# Mutations at the interface of an antibody Fv and a HicB-like antitoxin

## The starting complex

The starting design is an antibody Fv modeled against a HicB-like antitoxin domain-containing protein from the unclassified Parcubacteria group. All structures and binding effects are computational predictions, with no experimental measurement behind them.

Target: MTRNIKVNKKIKMEVETLYGTFQVILEPEPDMGGYMVTVPKRPDVISWGKTQAHARRMAKEAIECSVEGEMLITFEKEGIVTIKKQRLSLA

Starting design: VH: EVKLEESGGGLVQPGGSMKLSCAASGFTFSDAFMNWVRQSPEKGLEWVAEIRNKAYNYAIYYAESVKERFTILRDDSKSSVYLQMNSLRAEDTGIYYCSRRLKFLRFLLTHHLDVWGAGTTVTVSS VL: DIQMTQSPTSLSASVGETVTITCRTSENLTYFLTWYQQKQGKSPQVLVYNNLILADGVPSRFSGSGSGTQYSLKINSLQPEDFGTYYCQHYYDKTYTFGGGTKLEIK

Structure prediction before any mutation:
């Protein structure tokens, strides 16, 4: 007996980062293959991975880049640091 | 410096043919997805075609308005992309831009056209 | 096909004003809306991608927002160099679709 069931393709998981644990959502990426990754608490972070494991690693890096970028910009605005034309544009 | 330079535009009669070229420099061309986008006063910006890289089997996608009349081609050894346009119509008149698509920027998935050439003008007129 | 409706079609504003340009989509779409600026005689340049992320070198007076079927580009404190034409662009399922453009002119 073979059963074809339309399965929910969204996969929720947690990703541990240097700045805390984040819930992420994986969905199949219809264009590029693999999985698209979104982060509900950080809507600027949309990542991708070929496999679920790769997607988790990419999401960790993207979240950390986003947090670090935000912190550096805040510190510069408060006069705590001076960002010396490094390529700190996007997380 | 990332650069894209189009050439090959000009005046052509309806029903005629023309081949546009785009030379790329300053990045690893063989990794990029390449696009043609055209612009006219009546329609604004209009996507024409995309050709993907080797990892995606050089897959090709066309706007419906140009399908079966236009052919996008790439030559990785020359860092170049081309647009062969056949059966040209007045509505194909416009500035044709070559553009690059980034798949990733700092671990983020992206789908925007980040670098554009200056464009080459195609005029289809009797 | 996805329809992209950009409004207003044209807009006159003074230096120092704040303006908002809107892009509506015919379907509830994903995270990949891009805003381009095109100055007269030049090719388009990316301002905002993935709905809300500023491209490198874009001033913080620009901001993107929205989700689902409605997206906005906001320009605070207009500068002389901001006048030109703005396009939204959506990517979905191997297809790029541009809005009709918004011409921003000095008043």
């Amino acid at each position: 007996m073979t059963r074809n069931i339309k399965v929910n393709k969204k996969i929720k998981m947690e990703v541990e980062t240097l700045y805390g644990t984040f819930q992420v959502i994986l969905e199949p990426e219809p264009d590029m293959g693999g999985y698209m990754v979104t982060v509900p608490k950080r809507p600027d972070v949309i990542s991708w991975g070929k496999t679920q494991a790769h997607a988790r690693r990419m999401a960790k890096e993207a979240i950390e880049c986003s947090v670090e970028g935000e912190m550096l910009i805040t510190f510069e605005k408060e006069g705590i640091v001076t960002i010396k034309k490094q390529r700190l544009s996007l997380a | 410096e990332v650069k894209l330079e189009e050439s090959g535009g000009g005046l052509v009669q309806p029903g005629g043919s023309m081949k546009l070229s785009c030379a790329a420099s300053g990045f690893t061309f063989s990794d990029a997805f390449m696009n043609w986008v055209r612009q006219s006063p009546e329609k604004g910006l209009e996507w024409v075609a995309e050709i993907r890289n080797k990892a995606y089997n050089y897959a090709i996608y066309y706007a419906e308005s140009v399908k079966e009349r236009f052919t996008i081609l790439r030559d990785d050894s020359k860092s170049s992309v081309y647009l062969q346009m056949n059966s040209l119509r007045a509505e194909d008149t416009g500035i044709y831009y070559c553009s690059r698509r980034l798949k990733f920027l700092r671990f983020l998935l992206t789908h925007h056209l980040d670098v554009w050439g200056a464009g080459t003008t195609v005029t289809v007129s009797s | 096909d996805i329809q992209m409706t950009q409004s207003p079609t044209s807009l006159s504003a003074s230096v120092g004003e704040t303006v908002t340009i809107t892009c509506r989509t015919s379907e509830n779409l994903t995270y990949f809306l891009t805003w381009y600026q095109q100055k007269q005689g030049k090719s388009p340049q990316v301002l905002v991608y993935n709905n809300l992320i500023l491209a490198d070198g874009v001033p913080s007076r620009f901001s993107g927002s929205g989700s689902g079927t409605q997206y906005s580009l906001k320009i605070n404190s207009l500068q002389p160099e901001d006048f030109g034409t703005y396009y939204c662009q959506h990517y979905y399922d191997k297809t790029y679709t541009f809005g009709g453009g918004t011409k921003l002119e000095i008043k």

Numbering is sequential along each chain and follows no antibody scheme. Binder residues are marked VH or VL; unmarked residues belong to the target.

CDR-H3 lies along a target strand, where VH L109 pairs backbones with I46 and the backbone of VH F107 hydrogen-bonds to S47. VH F104 and VH F107 reach a neighboring helix at M58. VH R52 forms a salt bridge with the loop residue D31, and VH F33 and VH Y56 rest against M32. CDR-L1 covers M36 and I46, while CDR-L2 meets D44.

Each variant is compared with the baseline, the best design so far, which is initially the starting design.

## CDR-H3 and the surrounding loops

The modeled complex suggests that VH F107G greatly loosens binding. The phenylalanine lies against M58, E61 and A62, and with glycine no reliable pose emerges. In this version of the loop, the ring probably helps seat CDR-H3 on the helix.

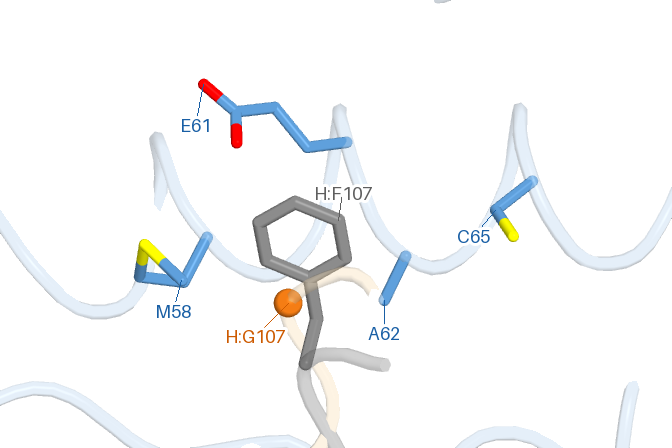
VH F107G near target M58, E61, A62 and C65, with the old side chain gray, the new one orange and target residues blue. In every panel, a dashed line is a polar contact in that particular model; only those that persist from model to model count as bonds in the text.

After VH Y56G/L109Y/H111F with VL D56S, the binder is expected to lose affinity. VH Y109 keeps the backbone pairing and adds a hydrogen bond to E29, but VH G56 gives up the tyrosine's packing and hydrogen bond at M32. VH F111 and VL S56 make little or no contact. The individual effects cannot be separated.

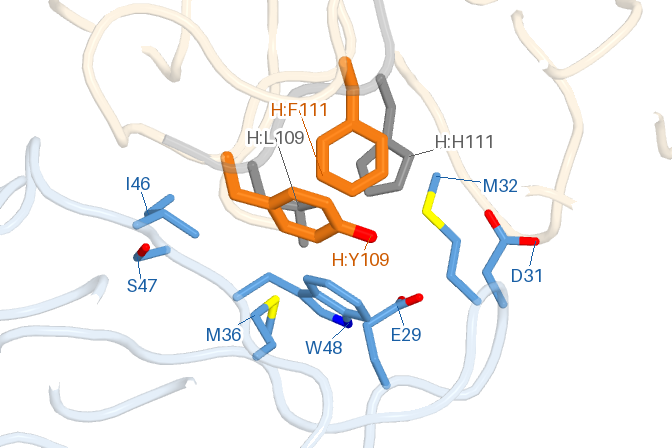
VH L109Y/H111F with target E29, D31, M32, M36 and I46 to W48.

The VL I53H variant and the baseline are predicted to bind about equally. Histidine still sits against D44 and adds a hydrogen bond, whose benefit may be offset by the cost of displacing water. The mutation is not kept.

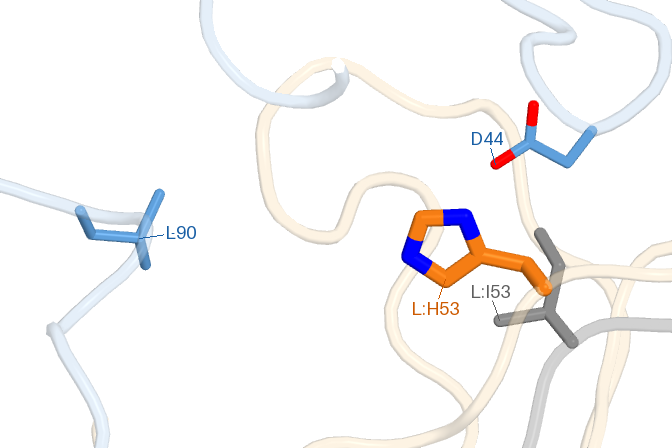
VL I53H with target D44 and L90.

Modeling suggests that VH F104W/L109S with VL Y31W/F32T weakens binding sharply. The original residues together cover M36, I46, W48 and M58, and the variant has no dependable pose. Enlarging some side chains while making others small and polar may spoil the fit to this hydrophobic surface.

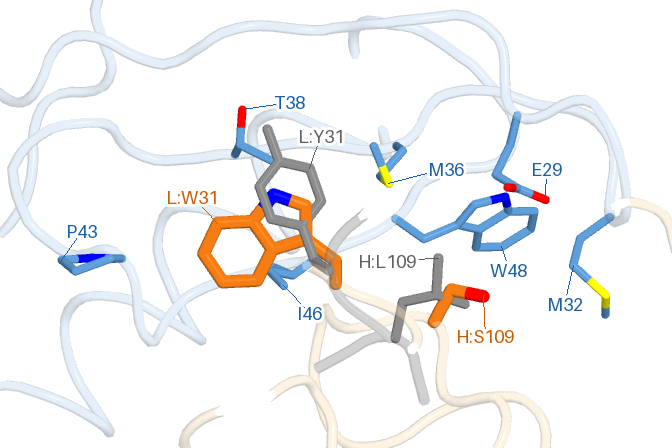
VL Y31W and VH L109S, laid onto the earlier pose, near target M36, I46 and W48.

After VL Y49W, predicted affinity is on a par with the baseline, which stays. Neither ring at this framework position touches the target steadily, and small packing gains and losses elsewhere appear to cancel.

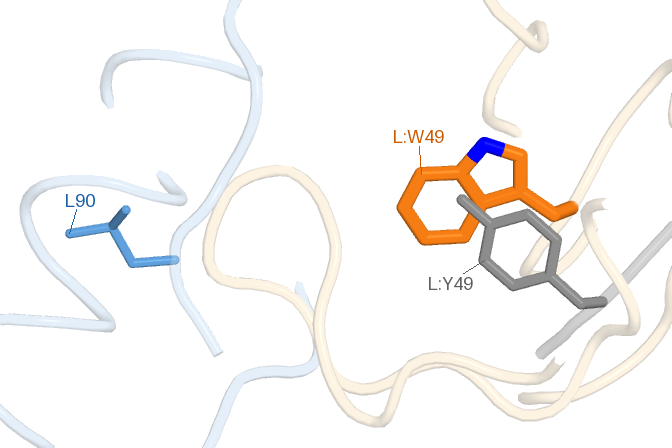
VL Y49W and target L90.

The VH F107R variant is predicted to bind more weakly than the baseline. Arginine only grazes I46, S47, E61 and C65, forms no salt bridge with E61, and loses the backbone hydrogen bond to S47. A flexible, charged chain seems a poor substitute for the ring here.

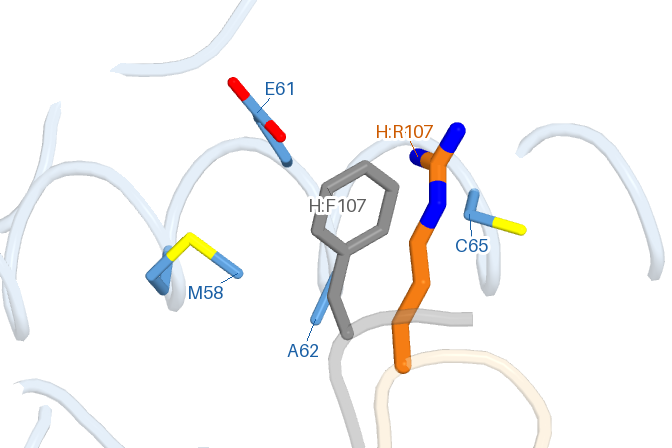
VH F107R with target M58, E61, A62 and C65.

## VL contacts at D44 and I46

The modeled complex suggests that VL L52K tightens binding. Leucine merely rests against the acidic D44, whereas lysine keeps that contact and adds a salt bridge. Charge complementarity probably outweighs the packing lost between VH K103 and W48 and between VL N50 and I46. This variant becomes the baseline.

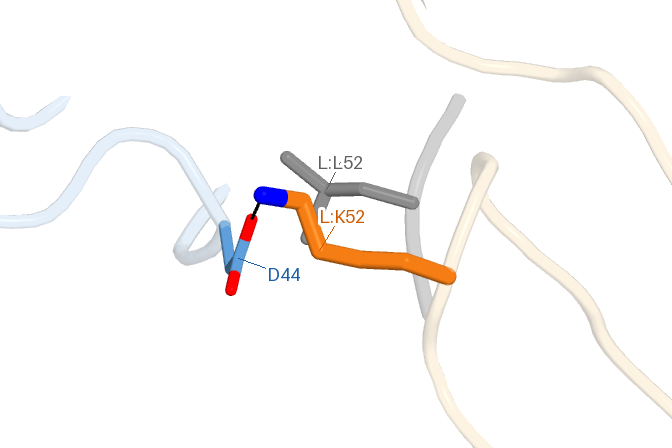
VL L52K beside target D44.

After VL F32V, a large loss of affinity is expected. The phenylalanine lies on I46, while valine makes no lasting target contact. Both are hydrophobic, so reach and shape are the likely difference.

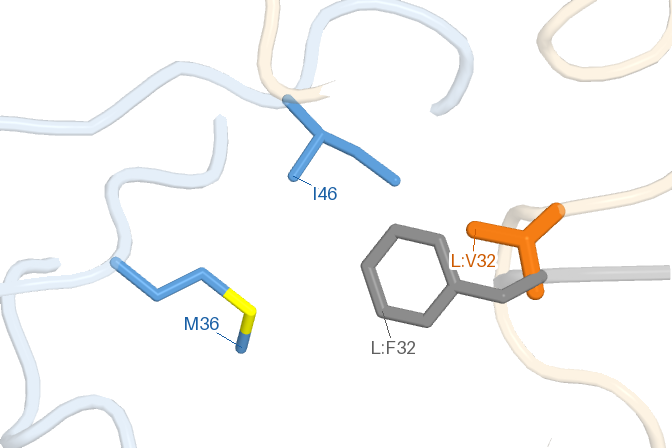
VL F32V with target M36 and I46.

## The tip of CDR-H3

The VH Y56I/F104L/L105I/F107G variant is predicted to bind more tightly and becomes the baseline. VH I56 stays against M32 without the tyrosine's hydrogen bond, VH L104 meets W48 and M58, and VH I105 remains off the target. VH G107 gives up side-chain packing on the helix but keeps the backbone bond to S47. The pose shifts, and VH L108 reaches A62.

No single mutation can take the credit. Since VH F107G alone is strongly unfavorable, its effect evidently depends on context, perhaps because the slimmer loop settles differently.

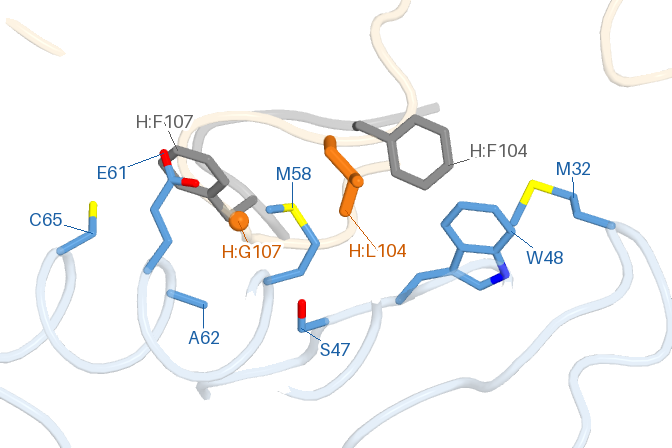
VH F107G/F104L with target S47, W48, M58, E61 and A62.

Modeling suggests that VH L109E loosens binding severely, leaving no trustworthy pose. Besides pairing backbones with I46, the leucine nestles among M36, I46, S47 and W48. Glutamate would probably bury a charge on this largely nonpolar patch, near the acidic E29.

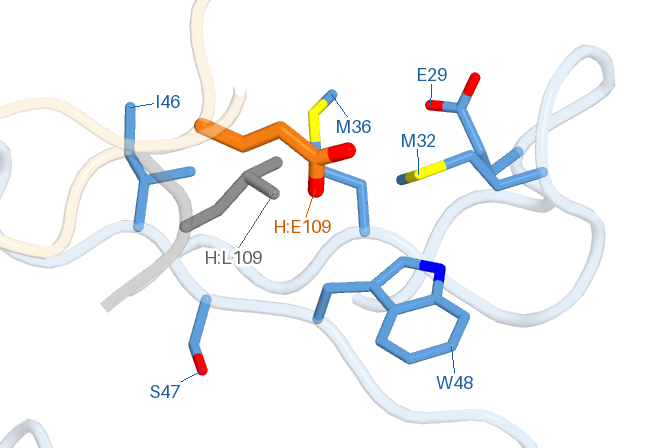
VH L109E with target E29, M36, I46, S47 and W48.

After VH K103P, the binder shows a large predicted gain in affinity, and the mutation joins the baseline. Proline keeps the lysine's contact with M32 but not with W48. Elsewhere, VL Y31 trades packing on I46 for a hydrogen bond to E29, and VL Y91 settles against D31. The local contacts do not explain so large a gain; proline may stiffen the loop in a shape suited to binding.

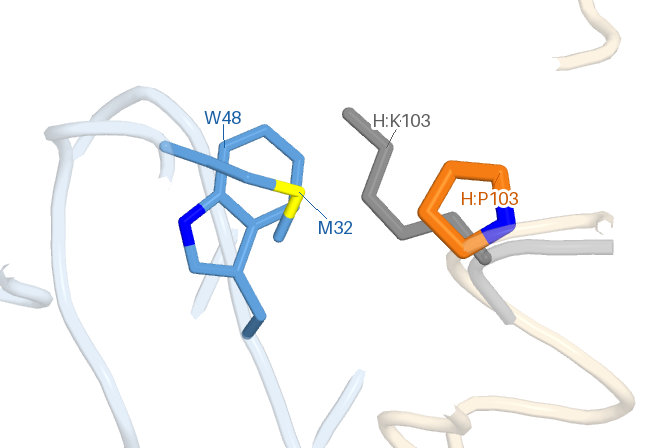
VH K103P with target M32 and W48.

## The VL loops and the strand

The VL D56S variant is predicted to bind like the baseline and is not retained. Both residues only skim the region around R87, so the position appears peripheral. A new salt bridge between VH R106 and E68 brings no evident benefit.

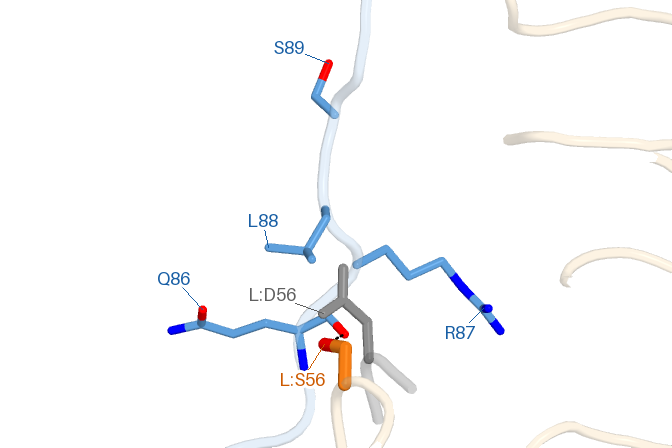
VL D56S with target Q86, R87, L88 and S89.

The modeled complex suggests that VH R101Q/L109F with VL Y31L/Y91K weakens binding. VH F109 keeps the backbone pairing and spreads onto E29, M32 and M36, while VH Q101 loses a marginal contact. VL L31 touches I46 but cannot hydrogen-bond to E29, and VL K91 fails to engage D31 despite its opposite charge. The pose shifts. The lost tyrosine bonds may contribute, though no mutation is isolated.

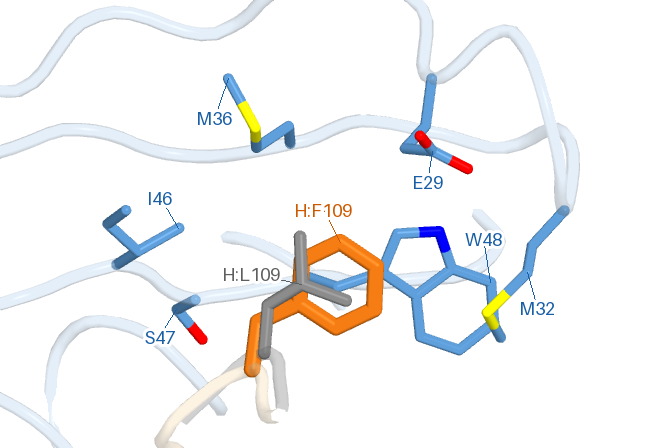
VH L109F with target E29, M32, M36 and I46 to W48.

After VL Y31E/F32R/D56E/Y91D, affinity is expected to fall, and the pose shifts. VL E31 loses the bond to E29 and approaches the like-charged D44. VL R32 leaves I46, VL D91 leaves D31, and VL E56 only brushes R87. Charge repulsion and lost aromatic contacts are both plausible causes.

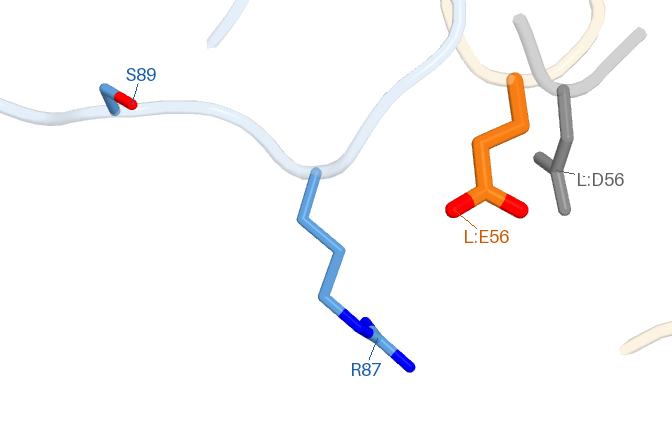
VL D56E with target R87 and S89.

## CDR-H3 between strand and helix

The VH L104F variant, which restores the starting residue, is predicted to bind far more weakly than the baseline. Phenylalanine keeps W48 and M58 and adds M32, but the pose shifts, parting VH P103 from M32 and breaking the bond between VL Y31 and E29. Leucine seems to fit the remodeled loop better, even though the ring touches more of the target.

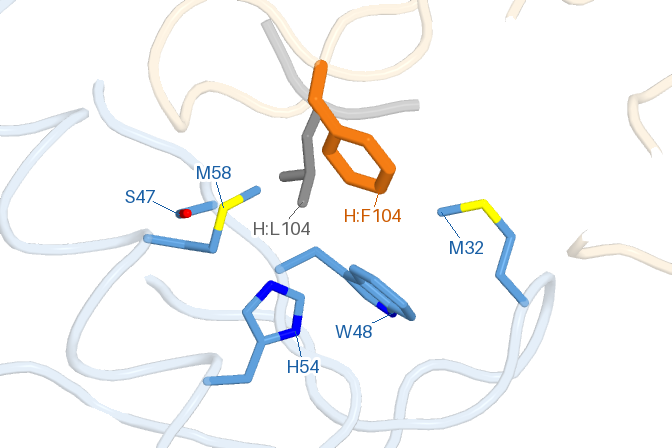
VH L104F with target M32, W48, H54 and M58.

Modeling suggests that VH R106A loosens binding. Alanine still meets C65, but the backbone hydrogen bond with A62 disappears. As the pose shifts, VL S60 loses its hydrogen bond to E76 and VL K94 its salt bridge with D31. Alanine could make the same backbone bond, so arginine probably acts indirectly by positioning the loop.

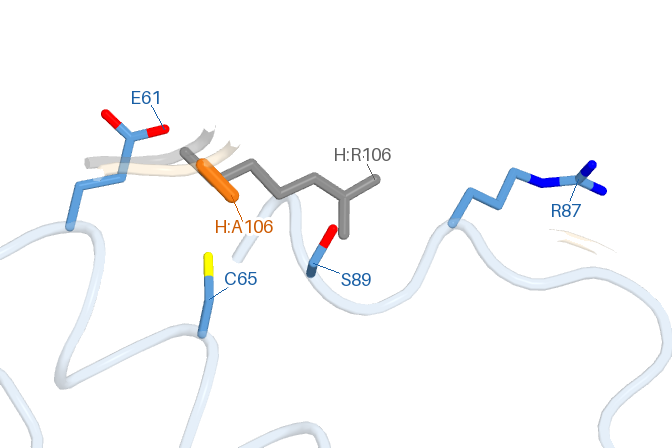
VH R106A with target E61, C65, R87 and S89.

After VH I56F/L104G/L109P with VL A55E, the predicted loss of affinity is large and the binder docks differently. VH F56 rests on M32, VL E55 stays clear of the target, and VH G104 abandons W48 and M58. VH P109 touches E29, M32, M36 and W48, but the pairing with I46 is gone, consistent with proline's lack of a backbone NH. Losses at either CDR-H3 position could explain the result.

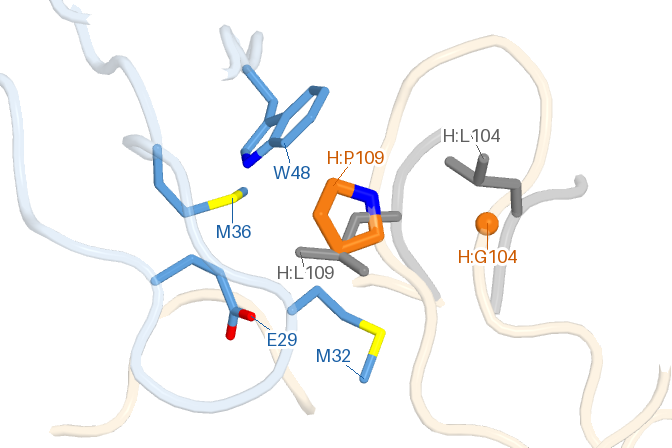
VH L109P/L104G, with the old binder laid onto the new pose, near target E29, M32, M36 and W48.

## What the target wants from a binder

The best design carries VH Y56I/K103P/F104L/L105I/F107G and VL L52K. It is predicted to bind far better than the starting design, with a confidently modeled interface.

Final design: VH: EVKLEESGGGLVQPGGSMKLSCAASGFTFSDAFMNWVRQSPEKGLEWVAEIRNKAINYAIYYAESVKERFTILRDDSKSSVYLQMNSLRAEDTGIYYCSRRLPLIRGLLTHHLDVWGAGTTVTVSS VL: DIQMTQSPTSLSASVGETVTITCRTSENLTYFLTWYQQKQGKSPQVLVYNNKILADGVPSRFSGSGSGTQYSLKINSLQPEDFGTYYCQHYYDKTYTFGGGTKLEIK

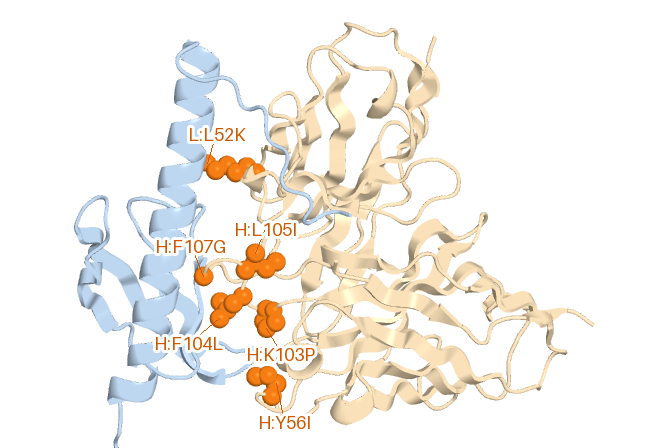
The whole final complex, target pale blue and binder pale orange, with side chains that differ from the start as orange spheres.

The predictions favor a CDR-H3 that hydrogen-bonds through its backbone to I46, S47 and A62 and covers the adjacent hydrophobic surface. That means leucine at VH 109 on the strand, leucine at VH 104 against W48 and M58, proline at VH 103 beside M32, and arginine at VH 106 by C65. Glycine at VH 107 is supported only together with the accompanying mutations.

Around this core, the models favor the VL F32 ring on I46 and polar partners for the target's acidic residues. VL Y31 meets E29, while VL Y91, VL K94 and VH R52 meet D31. Lysine suits VL 52 beside D44, although the final model shows packing there without the salt bridge. VL 49, 53 and 56 tolerate the single substitutions tried.

The predictions argue against a negative charge at VH 109, a short side chain at VL 32, alanine at VH 106, and phenylalanine at VH 104 in the remodeled loop. Combinations that remove the VL tyrosines or the backbone pairing with I46 also fare poorly.